The target is rhodanese from a Flavobacteriaceae bacterium.

Target sequence: MDLDQDKWLKKFNHSKNSKIIDVRTPQEFQEFRIPNSVNVDFYDPQNFIKKITPLNKEAYYFLYCKSGVRSNNSCTIMKDMGFKNVYNLVGGISDWSGEVLK

Starting nanobody, numbered sequentially rather than by an antibody scheme: DVQLVESGGGLVHPGGSLRLSCAASGRRISIYPMGWFRQAPGKDREFVAAISWSGDSTYYADSVQGRFTISRDNDKNSVYLQMNSLKPEDTAVYYCAAGLHDRDLDKESRYAYWGRGTQVTVSS

Here is the predicted structure of the unmutated complex.
Amino acid sequence: MDLDQDKWLKKFNHSKNSKIIDVRTPQEFQEFRIPNSVNVDFYDPQNFIKKITPLNKEAYYFLYCKSGVRSNNSCTIMKDMGFKNVYNLVGGISDWSGEVLK
Amino acid sequence: DVQLVESGGGLVHPGGSLRLSCAASGRRISIYPMGWFRQAPGKDREFVAAISWSGDSTYYADSVQGRFTISRDNDKNSVYLQMNSLKPEDTAVYYCAAGLHDRDLDKESRYAYWGRGTQVTVSS
Repeated sequence: MDLDQDKWLKKFNHSKNSKIIDVRTPQEFQEFRIPNSVNVDFYDPQNFIKKITPLNKEAYYFLYCKSGVRSNNSCTIMKDMGFKNVYNLVGGISDWSGEVLK
Repeated sequence: DVQLVESGGGLVHPGGSLRLSCAASGRRISIYPMGWFRQAPGKDREFVAAISWSGDSTYYADSVQGRFTISRDNDKNSVYLQMNSLKPEDTAVYYCAAGLHDRDLDKESRYAYWGRGTQVTVSS
């Protein structure tokens, strides 16, 4: 579930049908983001549930936020919803040393 | 997904007591904060009480502080609102709600799942 950025990115690259989910606010996402991510704001819980519920629960999901706290909570909720493969980026985008889009 | 069903409402005299129950189904509520809101005729829905996912923290609207007690029983997948010293102004439809995190639990917008409500009427 919790992975450092090297393991998180390695697992993403080795997983088929994988998605990166940015659970930060739309404003945070618009400023800069990890490539190939889609934004689903954890602080908007009705929209979060609406967007997450129809997703394929057997696929691989790689979650991040600013520091890893919101995304850890998001992973916990997704696992409770029946998602099988959910991974949190420890340290979030704040500690991320990889590519960033602006 | 998560369905919430309130029960225990009814007609009660001023000064009386009622215990509302909120039964959850579909999923366990043990990791979700829970809240009670109410809506009186002609008024906006307002916050009544909330309880953190762990049960360690409870929050109450000023109008019910000291009279109402929120609790949770994760084994029964249920949340309760004990209402004592009831007043005519407590008359409302009471809604159970489940959030996703322990932040701003007095805000209606923090709740993802809602019940259909149960009527409480306080009248002589």

All structures and binding effects here are computed, and experiments would be needed to confirm them.

Quick sanity check on changing the binder's leucine 100 to phenylalanine: gain, loss, or wash?

Prediction: Loss. Leu100, in the CDR3 loop, rests against a hydrophobic patch formed by the target's Phe42, Pro45, Ile49 and Ile77. With phenylalanine, the binder cannot be placed reliably. The chemistry stays nonpolar, so the larger, rigid ring may be the wrong shape. The starting design remains the parent, on which the next candidate is built.

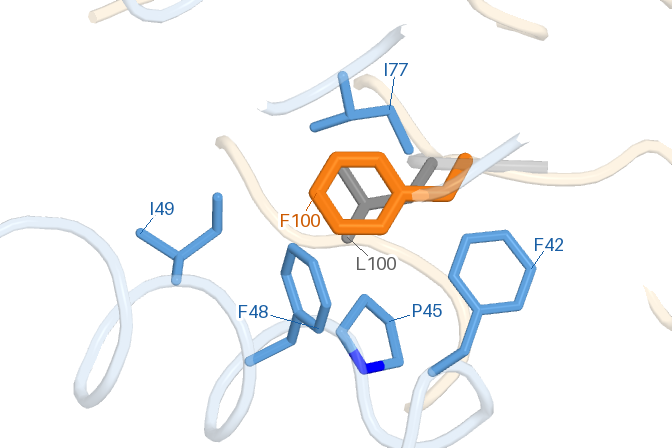
Leucine 100 to phenylalanine, with the old side chain gray, the new one orange, and target residues Phe42, Pro45, Phe48, Ile49 and Ile77 blue. Each close-up shows one of several predicted models, with close polar atoms joined by dashes; the text goes by what most predictions agree on, which may be fewer bonds.

Is it bad news for binding to change the binder's arginine 103 to phenylalanine, alanine 112 to glutamine and tyrosine 113 to phenylalanine?

Prediction: Yes, it's bad news. In the parent's CDR3, Arg103 hydrogen-bonds to target Tyr43, while Ala112 and Tyr113 lie against target Pro45 and Ile49, respectively. Phenylalanine cannot make arginine's bond, but the candidate has no dependable pose and no replacement can be blamed individually.

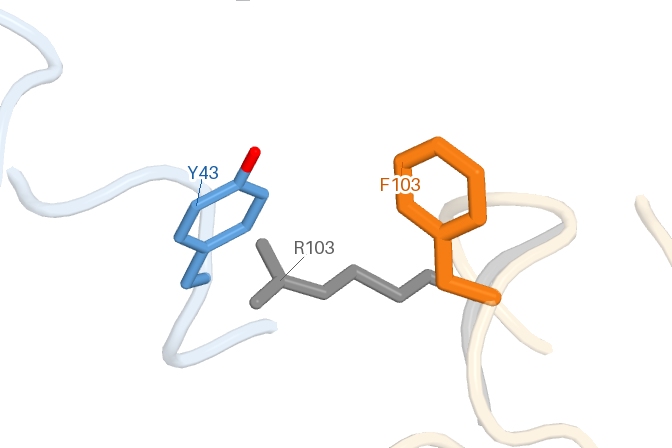
Arginine 103 to phenylalanine beside target Tyr43, overlaid on the parent's pose.

Tyrosine 32 to phenylalanine with arginine 103 to isoleucine in the binder: keep or toss?

Prediction: Toss; modelled binding worsens. These replacements remove the groups that hydrogen-bond from CDR1 to target Asp80 and from CDR3 to target Tyr43. Either loss could matter, though the new arrangement is too uncertain to tell.

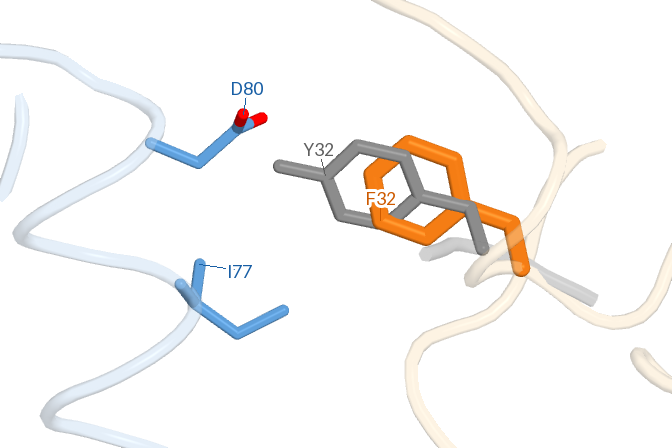
Tyrosine 32 to phenylalanine beside target Ile77 and Asp80.

A quick check on serine 109 to methionine and tyrosine 111 to leucine in the binder's CDR3: gain, loss, or wash?

Prediction: Loss. The parent's Ser109 only grazes target Pro45, and its Tyr111 bonds to target Gln46 through the backbone, which leucine also has. No convincing complex emerges, and the old contacts do not explain why.

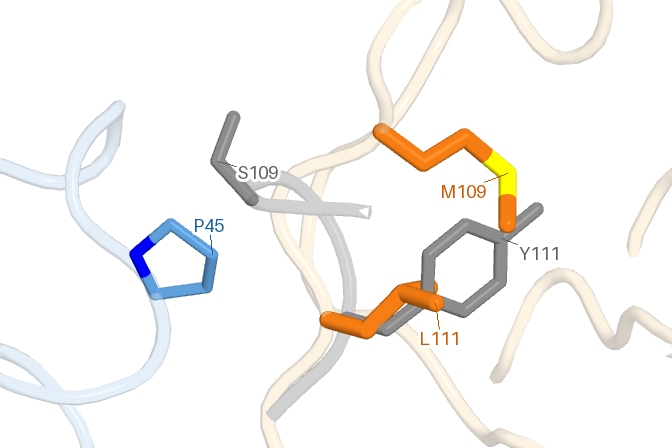
Tyrosine 111 to leucine and serine 109 to methionine near target Pro45, overlaid on the parent's pose.

May I ask whether isoleucine 31 to lysine, in the binder's CDR1, is bad news for binding?

Prediction: Yes, it is. Ile31 lies against target Asp80, so a lysine might seem well placed for a salt bridge. Yet the candidate finds no clear docking position, suggesting that a nearby opposite charge is not enough.

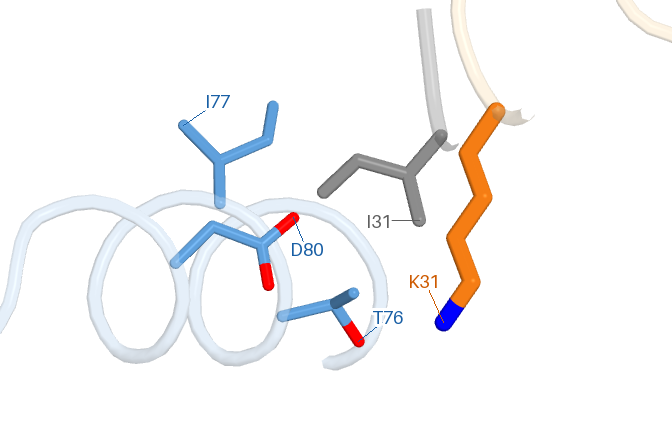
Isoleucine 31 to lysine beside target Thr76, Ile77 and Asp80.

The binder's leucine 100 to tyrosine: keep or toss, binding-wise?

Prediction: Toss; binding is expected to worsen. Leucine's fit against the hydrophobic patch again gives way to an uncertain pose. Since phenylalanine also loses, the ring is a likelier problem than the hydroxyl alone.

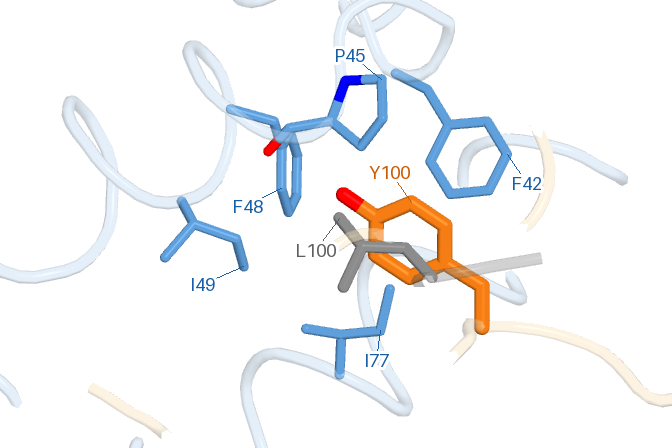
Leucine 100 to tyrosine among target Phe42, Pro45, Phe48, Ile49 and Ile77.

Quick sanity check on arginine 110 to methionine in the binder's CDR3: gain, loss, or wash?

Prediction: A large gain, and this candidate becomes the parent. Arg110 hydrogen-bonds to the backbone of target Tyr43, whereas Met110 settles against target Pro45. The binder's His101 now also reaches that proline, and its Ala112 reaches target Ile49. Meanwhile, binder Leu100 loses contact with target Phe42, and binder Arg103 loses its hydrogen bond to target Tyr43. Covering the proline ring with a flexible, nonpolar side chain apparently outweighs those losses.

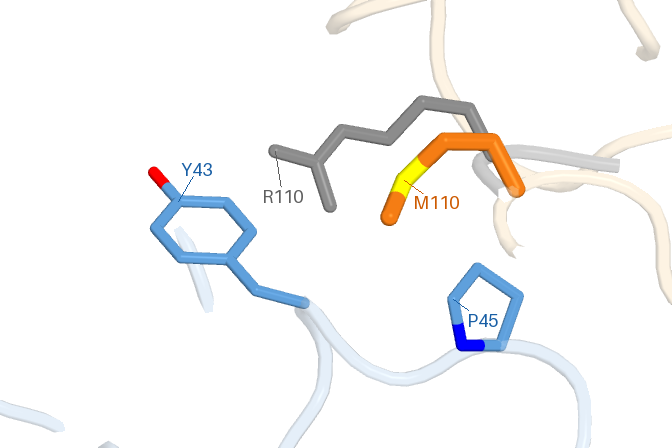
Arginine 110 to methionine beside target Tyr43 and Pro45.

Would it be bad news to change the binder's arginine 28 to asparagine, isoleucine 29 to phenylalanine, tryptophan 53 to lysine and aspartate 106 to threonine?

Prediction: No, it's good news, and all four carry forward. In CDR1, Arg28 merely brushes target Asp80, while Asn28 makes a backbone hydrogen bond to it. Lys53 in CDR2 comes just within reach of target Asn73, and binder positions 29 and 106 have no lasting contact before or after. Binder Ile31 gains contact with target Thr76 and Ile77, and binder Leu100 regains target Phe42. CDR1 may sit better, but the credit cannot be divided.

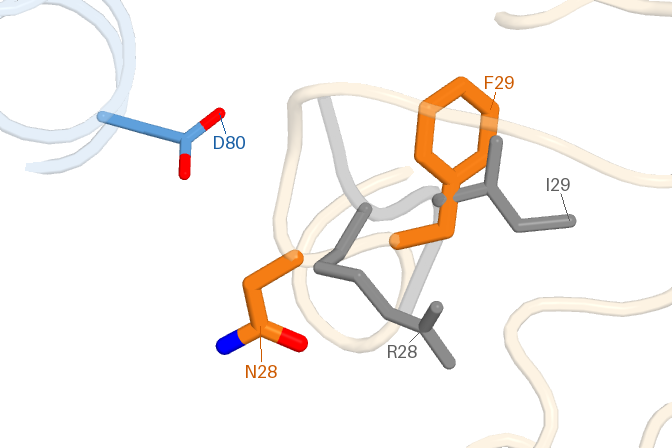
Arginine 28 to asparagine and isoleucine 29 to phenylalanine, with target Asp80.

Aspartate 56 to glycine in the binder's CDR2: keep or toss?

Prediction: Either; computed binding is about the same. Neither residue engages the target steadily, which probably explains why removing the charge matters so little. The parent stays as it is.

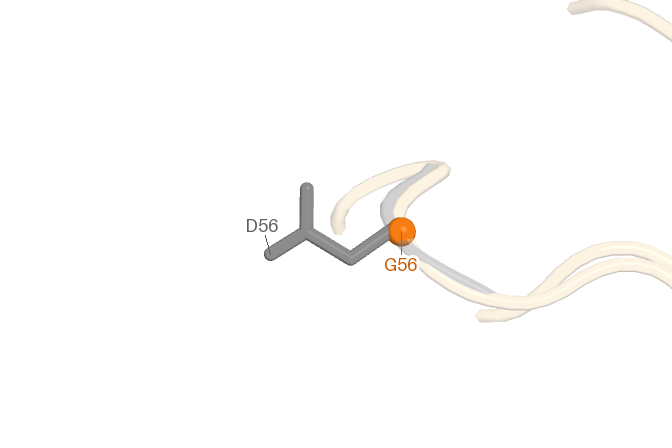
Aspartate 56 to glycine, with no target residue close enough to draw.

Gain, loss, or wash for the binder's tyrosine 32 to lysine, lysine 53 to glutamate, histidine 101 to phenylalanine and arginine 103 to tyrosine?

Prediction: A large loss. The parent's Tyr32 leans on target Ile77 and hydrogen-bonds to target Asp80. Its His101 bonds to the backbone of target Phe42, its Arg103 rests on target Tyr43, and its Lys53 skims target Asn73. Losing the ring at 32 or the polar atoms at 101 could be costly, but without a trustworthy pose the cause stays open.

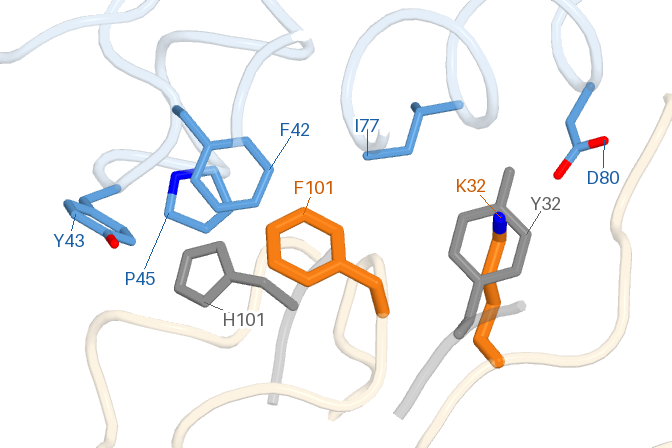
Histidine 101 to phenylalanine and tyrosine 32 to lysine, with target Phe42, Tyr43, Pro45, Ile77 and Asp80.

If you don't mind my asking, is the binder's leucine 100 to alanine bad news for binding?

Prediction: Yes, very bad news. Leucine here spans the target's Phe42, Pro45, Phe48, Ile49 and Ile77, of which alanine reaches only Phe42 and Pro45. Binder Ala112 also loses target Pro45. A methyl group seems too short to fill the patch, so with the aromatic candidates in mind, leucine looks well matched in size and shape.

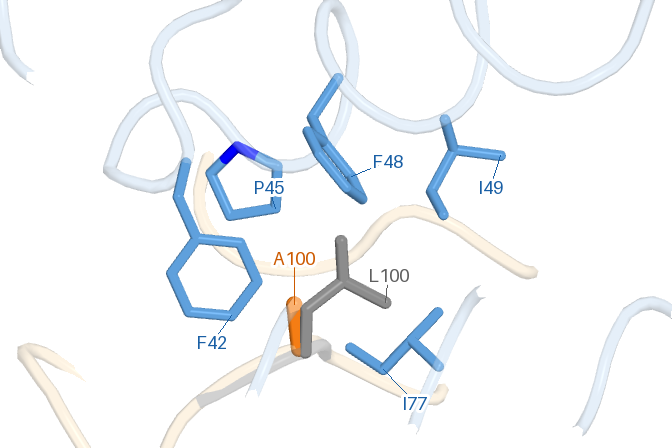
Leucine 100 to alanine among target Phe42, Pro45, Phe48, Ile49 and Ile77.

Asparagine 28 to arginine, lysine 53 to arginine and histidine 101 to methionine in the binder: keep or toss?

Prediction: Either; expected binding hardly changes, and the parent is retained. Binder position 28 keeps its bond to target Asp80, as a backbone bond can, and position 53 still only grazes target Asn73. Binder Met101 stays against target Phe42 and Tyr43, without histidine's hydrogen bond or its contact with target Pro45. Those interactions appear dispensable in this combination.

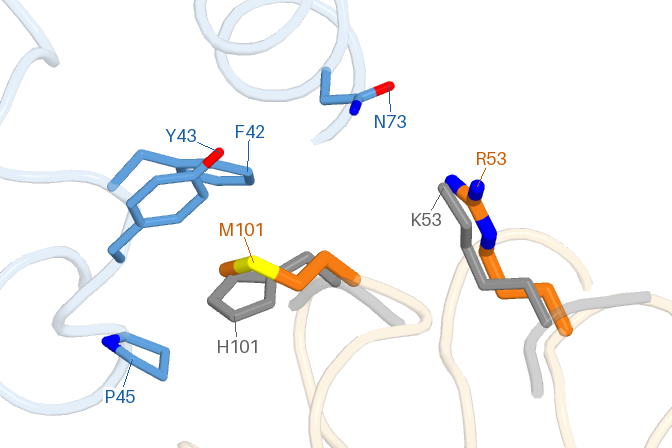
Histidine 101 to methionine and lysine 53 to arginine, with target Phe42, Tyr43, Pro45 and Asn73.

A quick check on the binder's tyrosine 32 to lysine, arginine 103 to tyrosine and alanine 112 to glutamine: gain, loss, or wash?

Prediction: A large loss. In the parent, Tyr32 meets target Ile77 and Asp80, Arg103 meets target Tyr43, and Ala112 tucks against target Pro45 and Ile49. A longer, polar glutamine may suit that last spot poorly. However, the candidate cannot be positioned with confidence, and each replacement has appeared in another losing combination, so none is isolated.

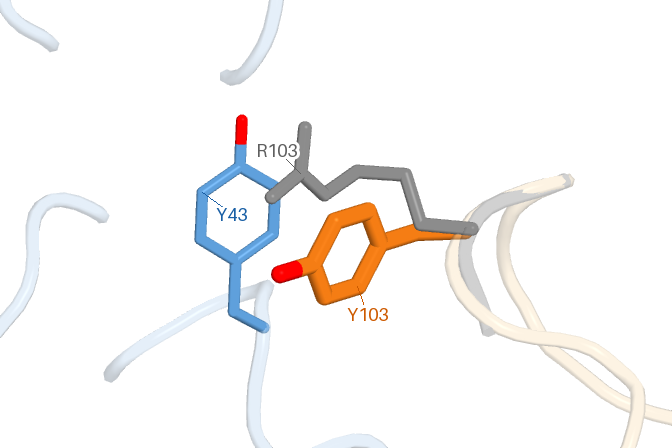
Arginine 103 to tyrosine beside target Tyr43, overlaid on the parent's pose.

May I ask whether the binder's isoleucine 31 to tyrosine, methionine 34 to isoleucine and aspartate 56 to glycine are bad news together?

Prediction: No, they're good news, and the candidate becomes the parent. Binder Tyr31 keeps isoleucine's contacts with target Thr76 and Asp80 but not with Ile77. Binder positions 34 and 56 make no steady contact either way. The glycine is neutral alone, which points toward the CDR1 replacements, although the contacts do not explain the gain.

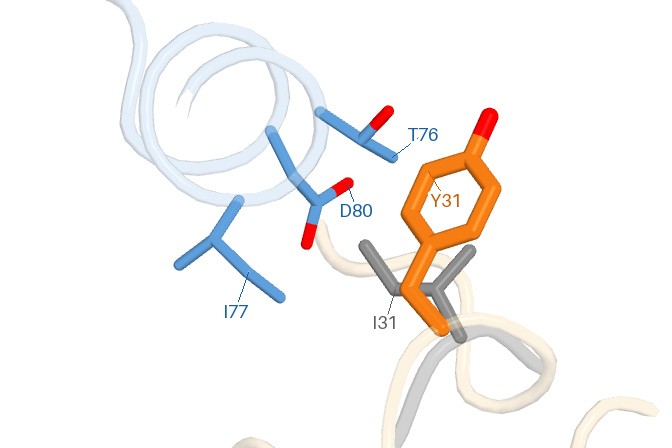
Isoleucine 31 to tyrosine beside target Thr76, Ile77 and Asp80.

Glycine 26 to methionine with tyrosine 113 to phenylalanine in the binder: keep or toss, binding-wise?

Prediction: Keep; modelled binding improves, and both carry forward. In CDR1, Met26 lies against target Asp80, which glycine scarcely reaches. In CDR3, Phe113 retains target Ile49 and adds Met81, nonpolar neighbours that may prefer a ring without a hydroxyl. Binder Asn28 gains a side-chain hydrogen bond to target Asp80 and contact with Thr76. Binder Val2 also meets that aspartate as binder Arg27 and Tyr31 stop packing against it, and Arg27 leaves target Met81. Either replacement could drive the gain.

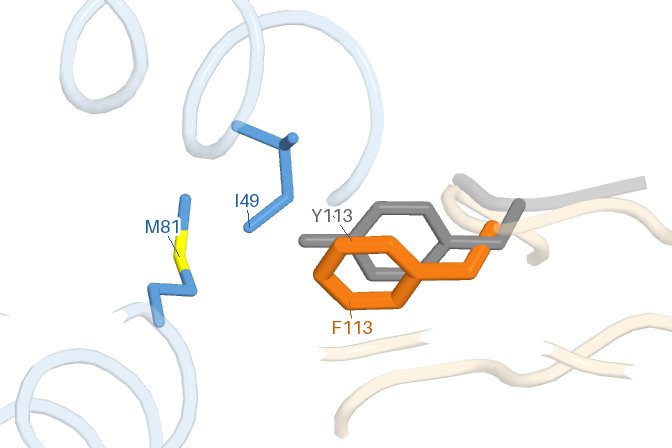
Tyrosine 113 to phenylalanine beside target Ile49 and Met81.

Quick sanity check on the binder's tyrosine 31 to leucine and alanine 112 to methionine: gain, loss, or wash?

Prediction: A large loss. The parent's Tyr31 covers target Asn73 and Thr76, while leucine keeps only Thr76. Binder Met112 adds target Gln46 to alanine's contacts with Pro45 and Ile49. Binder Arg27 moves against target Lys79 and Asp80, but binder Asn28 loses its hydrogen bonds to that aspartate and its contact with target Thr76. Either the extra bulk at 112 or the missing ring at 31 may unseat CDR1.

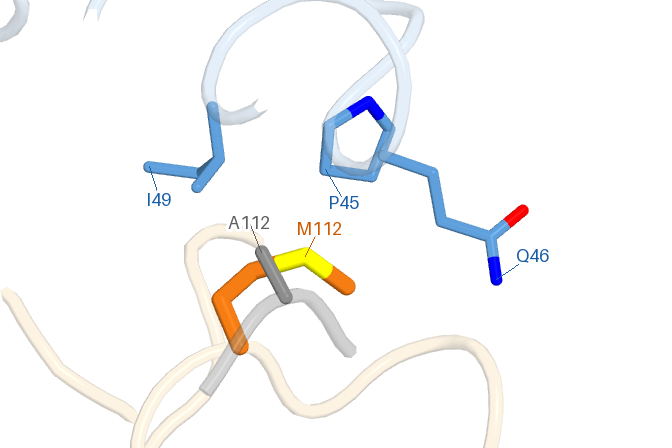
Alanine 112 to methionine beside target Pro45, Gln46 and Ile49.

Is it bad news to change the binder's tyrosine 32 to phenylalanine, leucine 100 to phenylalanine and arginine 103 to lysine?

Prediction: Yes, very bad news. Without the hydroxyl, binder Phe32 keeps target Ile77 but loses Asp80. Binder Lys103 drops arginine's contact with target Tyr43, while Phe100 touches the same patch as leucine. The binder's Met26 contact and Asn28 hydrogen bonds with target Asp80 also disappear. A new salt bridge from binder Arg27 to that aspartate, and contact between binder Phe113 and target Ile77, do not compensate. Disrupted hydrogen bonding is a plausible cause, though crowding at position 100 may contribute.

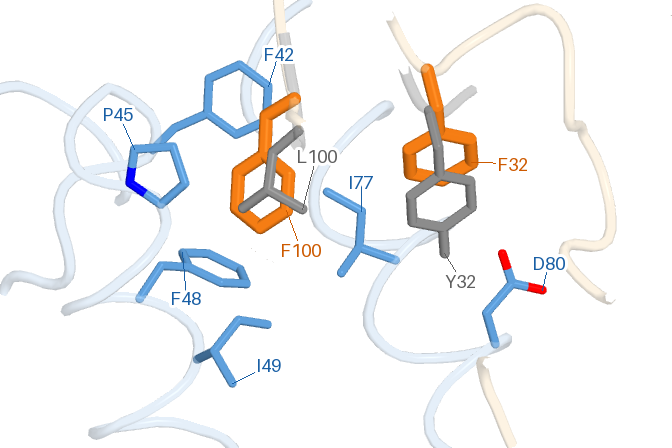
Leucine 100 to phenylalanine and tyrosine 32 to phenylalanine, with target Phe42, Pro45, Phe48, Ile49, Ile77 and Asp80.

The best design overall is the candidate that introduces Met26 and Phe113, and it is predicted to bind far better than the start, with a confidently modelled interface. It inherits Asn28, Phe29, Tyr31, Ile34, Lys53, Gly56, Thr106 and Met110.

Final sequence: DVQLVESGGGLVHPGGSLRLSCAASMRNFSYYPIGWFRQAPGKDREFVAAISKSGGSTYYADSVQGRFTISRDNDKNSVYLQMNSLKPEDTAVYYCAAGLHDRDLTKESMYAFWGRGTQVTVSS

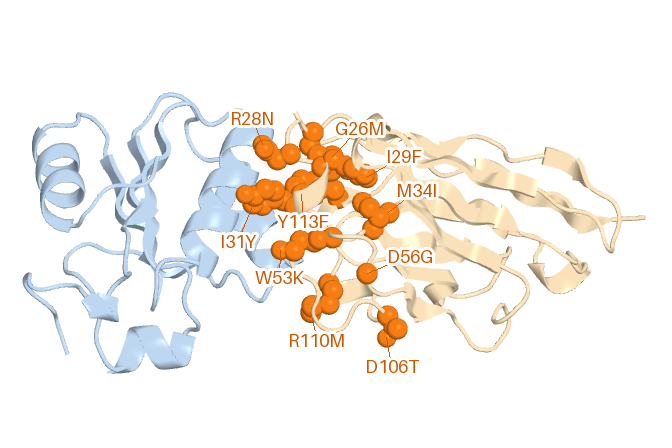
The whole final complex, with the target pale blue, the binder pale orange and side chains that differ from the start as orange spheres.

The predictions favor a binder whose CDR3 covers the target's hydrophobic patch with side chains of suitable size. Leucine at binder position 100 spans target Phe42, Pro45, Phe48, Ile49 and Ile77, and methionine at 110, against target Pro45, gives the clearest individual gain. A small alanine at 112 and phenylalanine at 113 extend the cover across target Ile49 and Met81, although neither position is tested alone. Near target Tyr43, the favored binders keep Arg103 and have histidine, or in one combination methionine, at 101.

In CDR1, the predictions favor hydrogen bonds to target Asp80 from the binder's Tyr32 and Asn28, with its Met26 alongside and its Tyr31 against target Asn73 and Thr76. They argue against alanine or an aromatic ring at binder position 100 and against lysine at 31. On the weaker evidence of combined replacements, they also discourage enlarging the binder's Ala112 or replacing its Tyr32 or Arg103.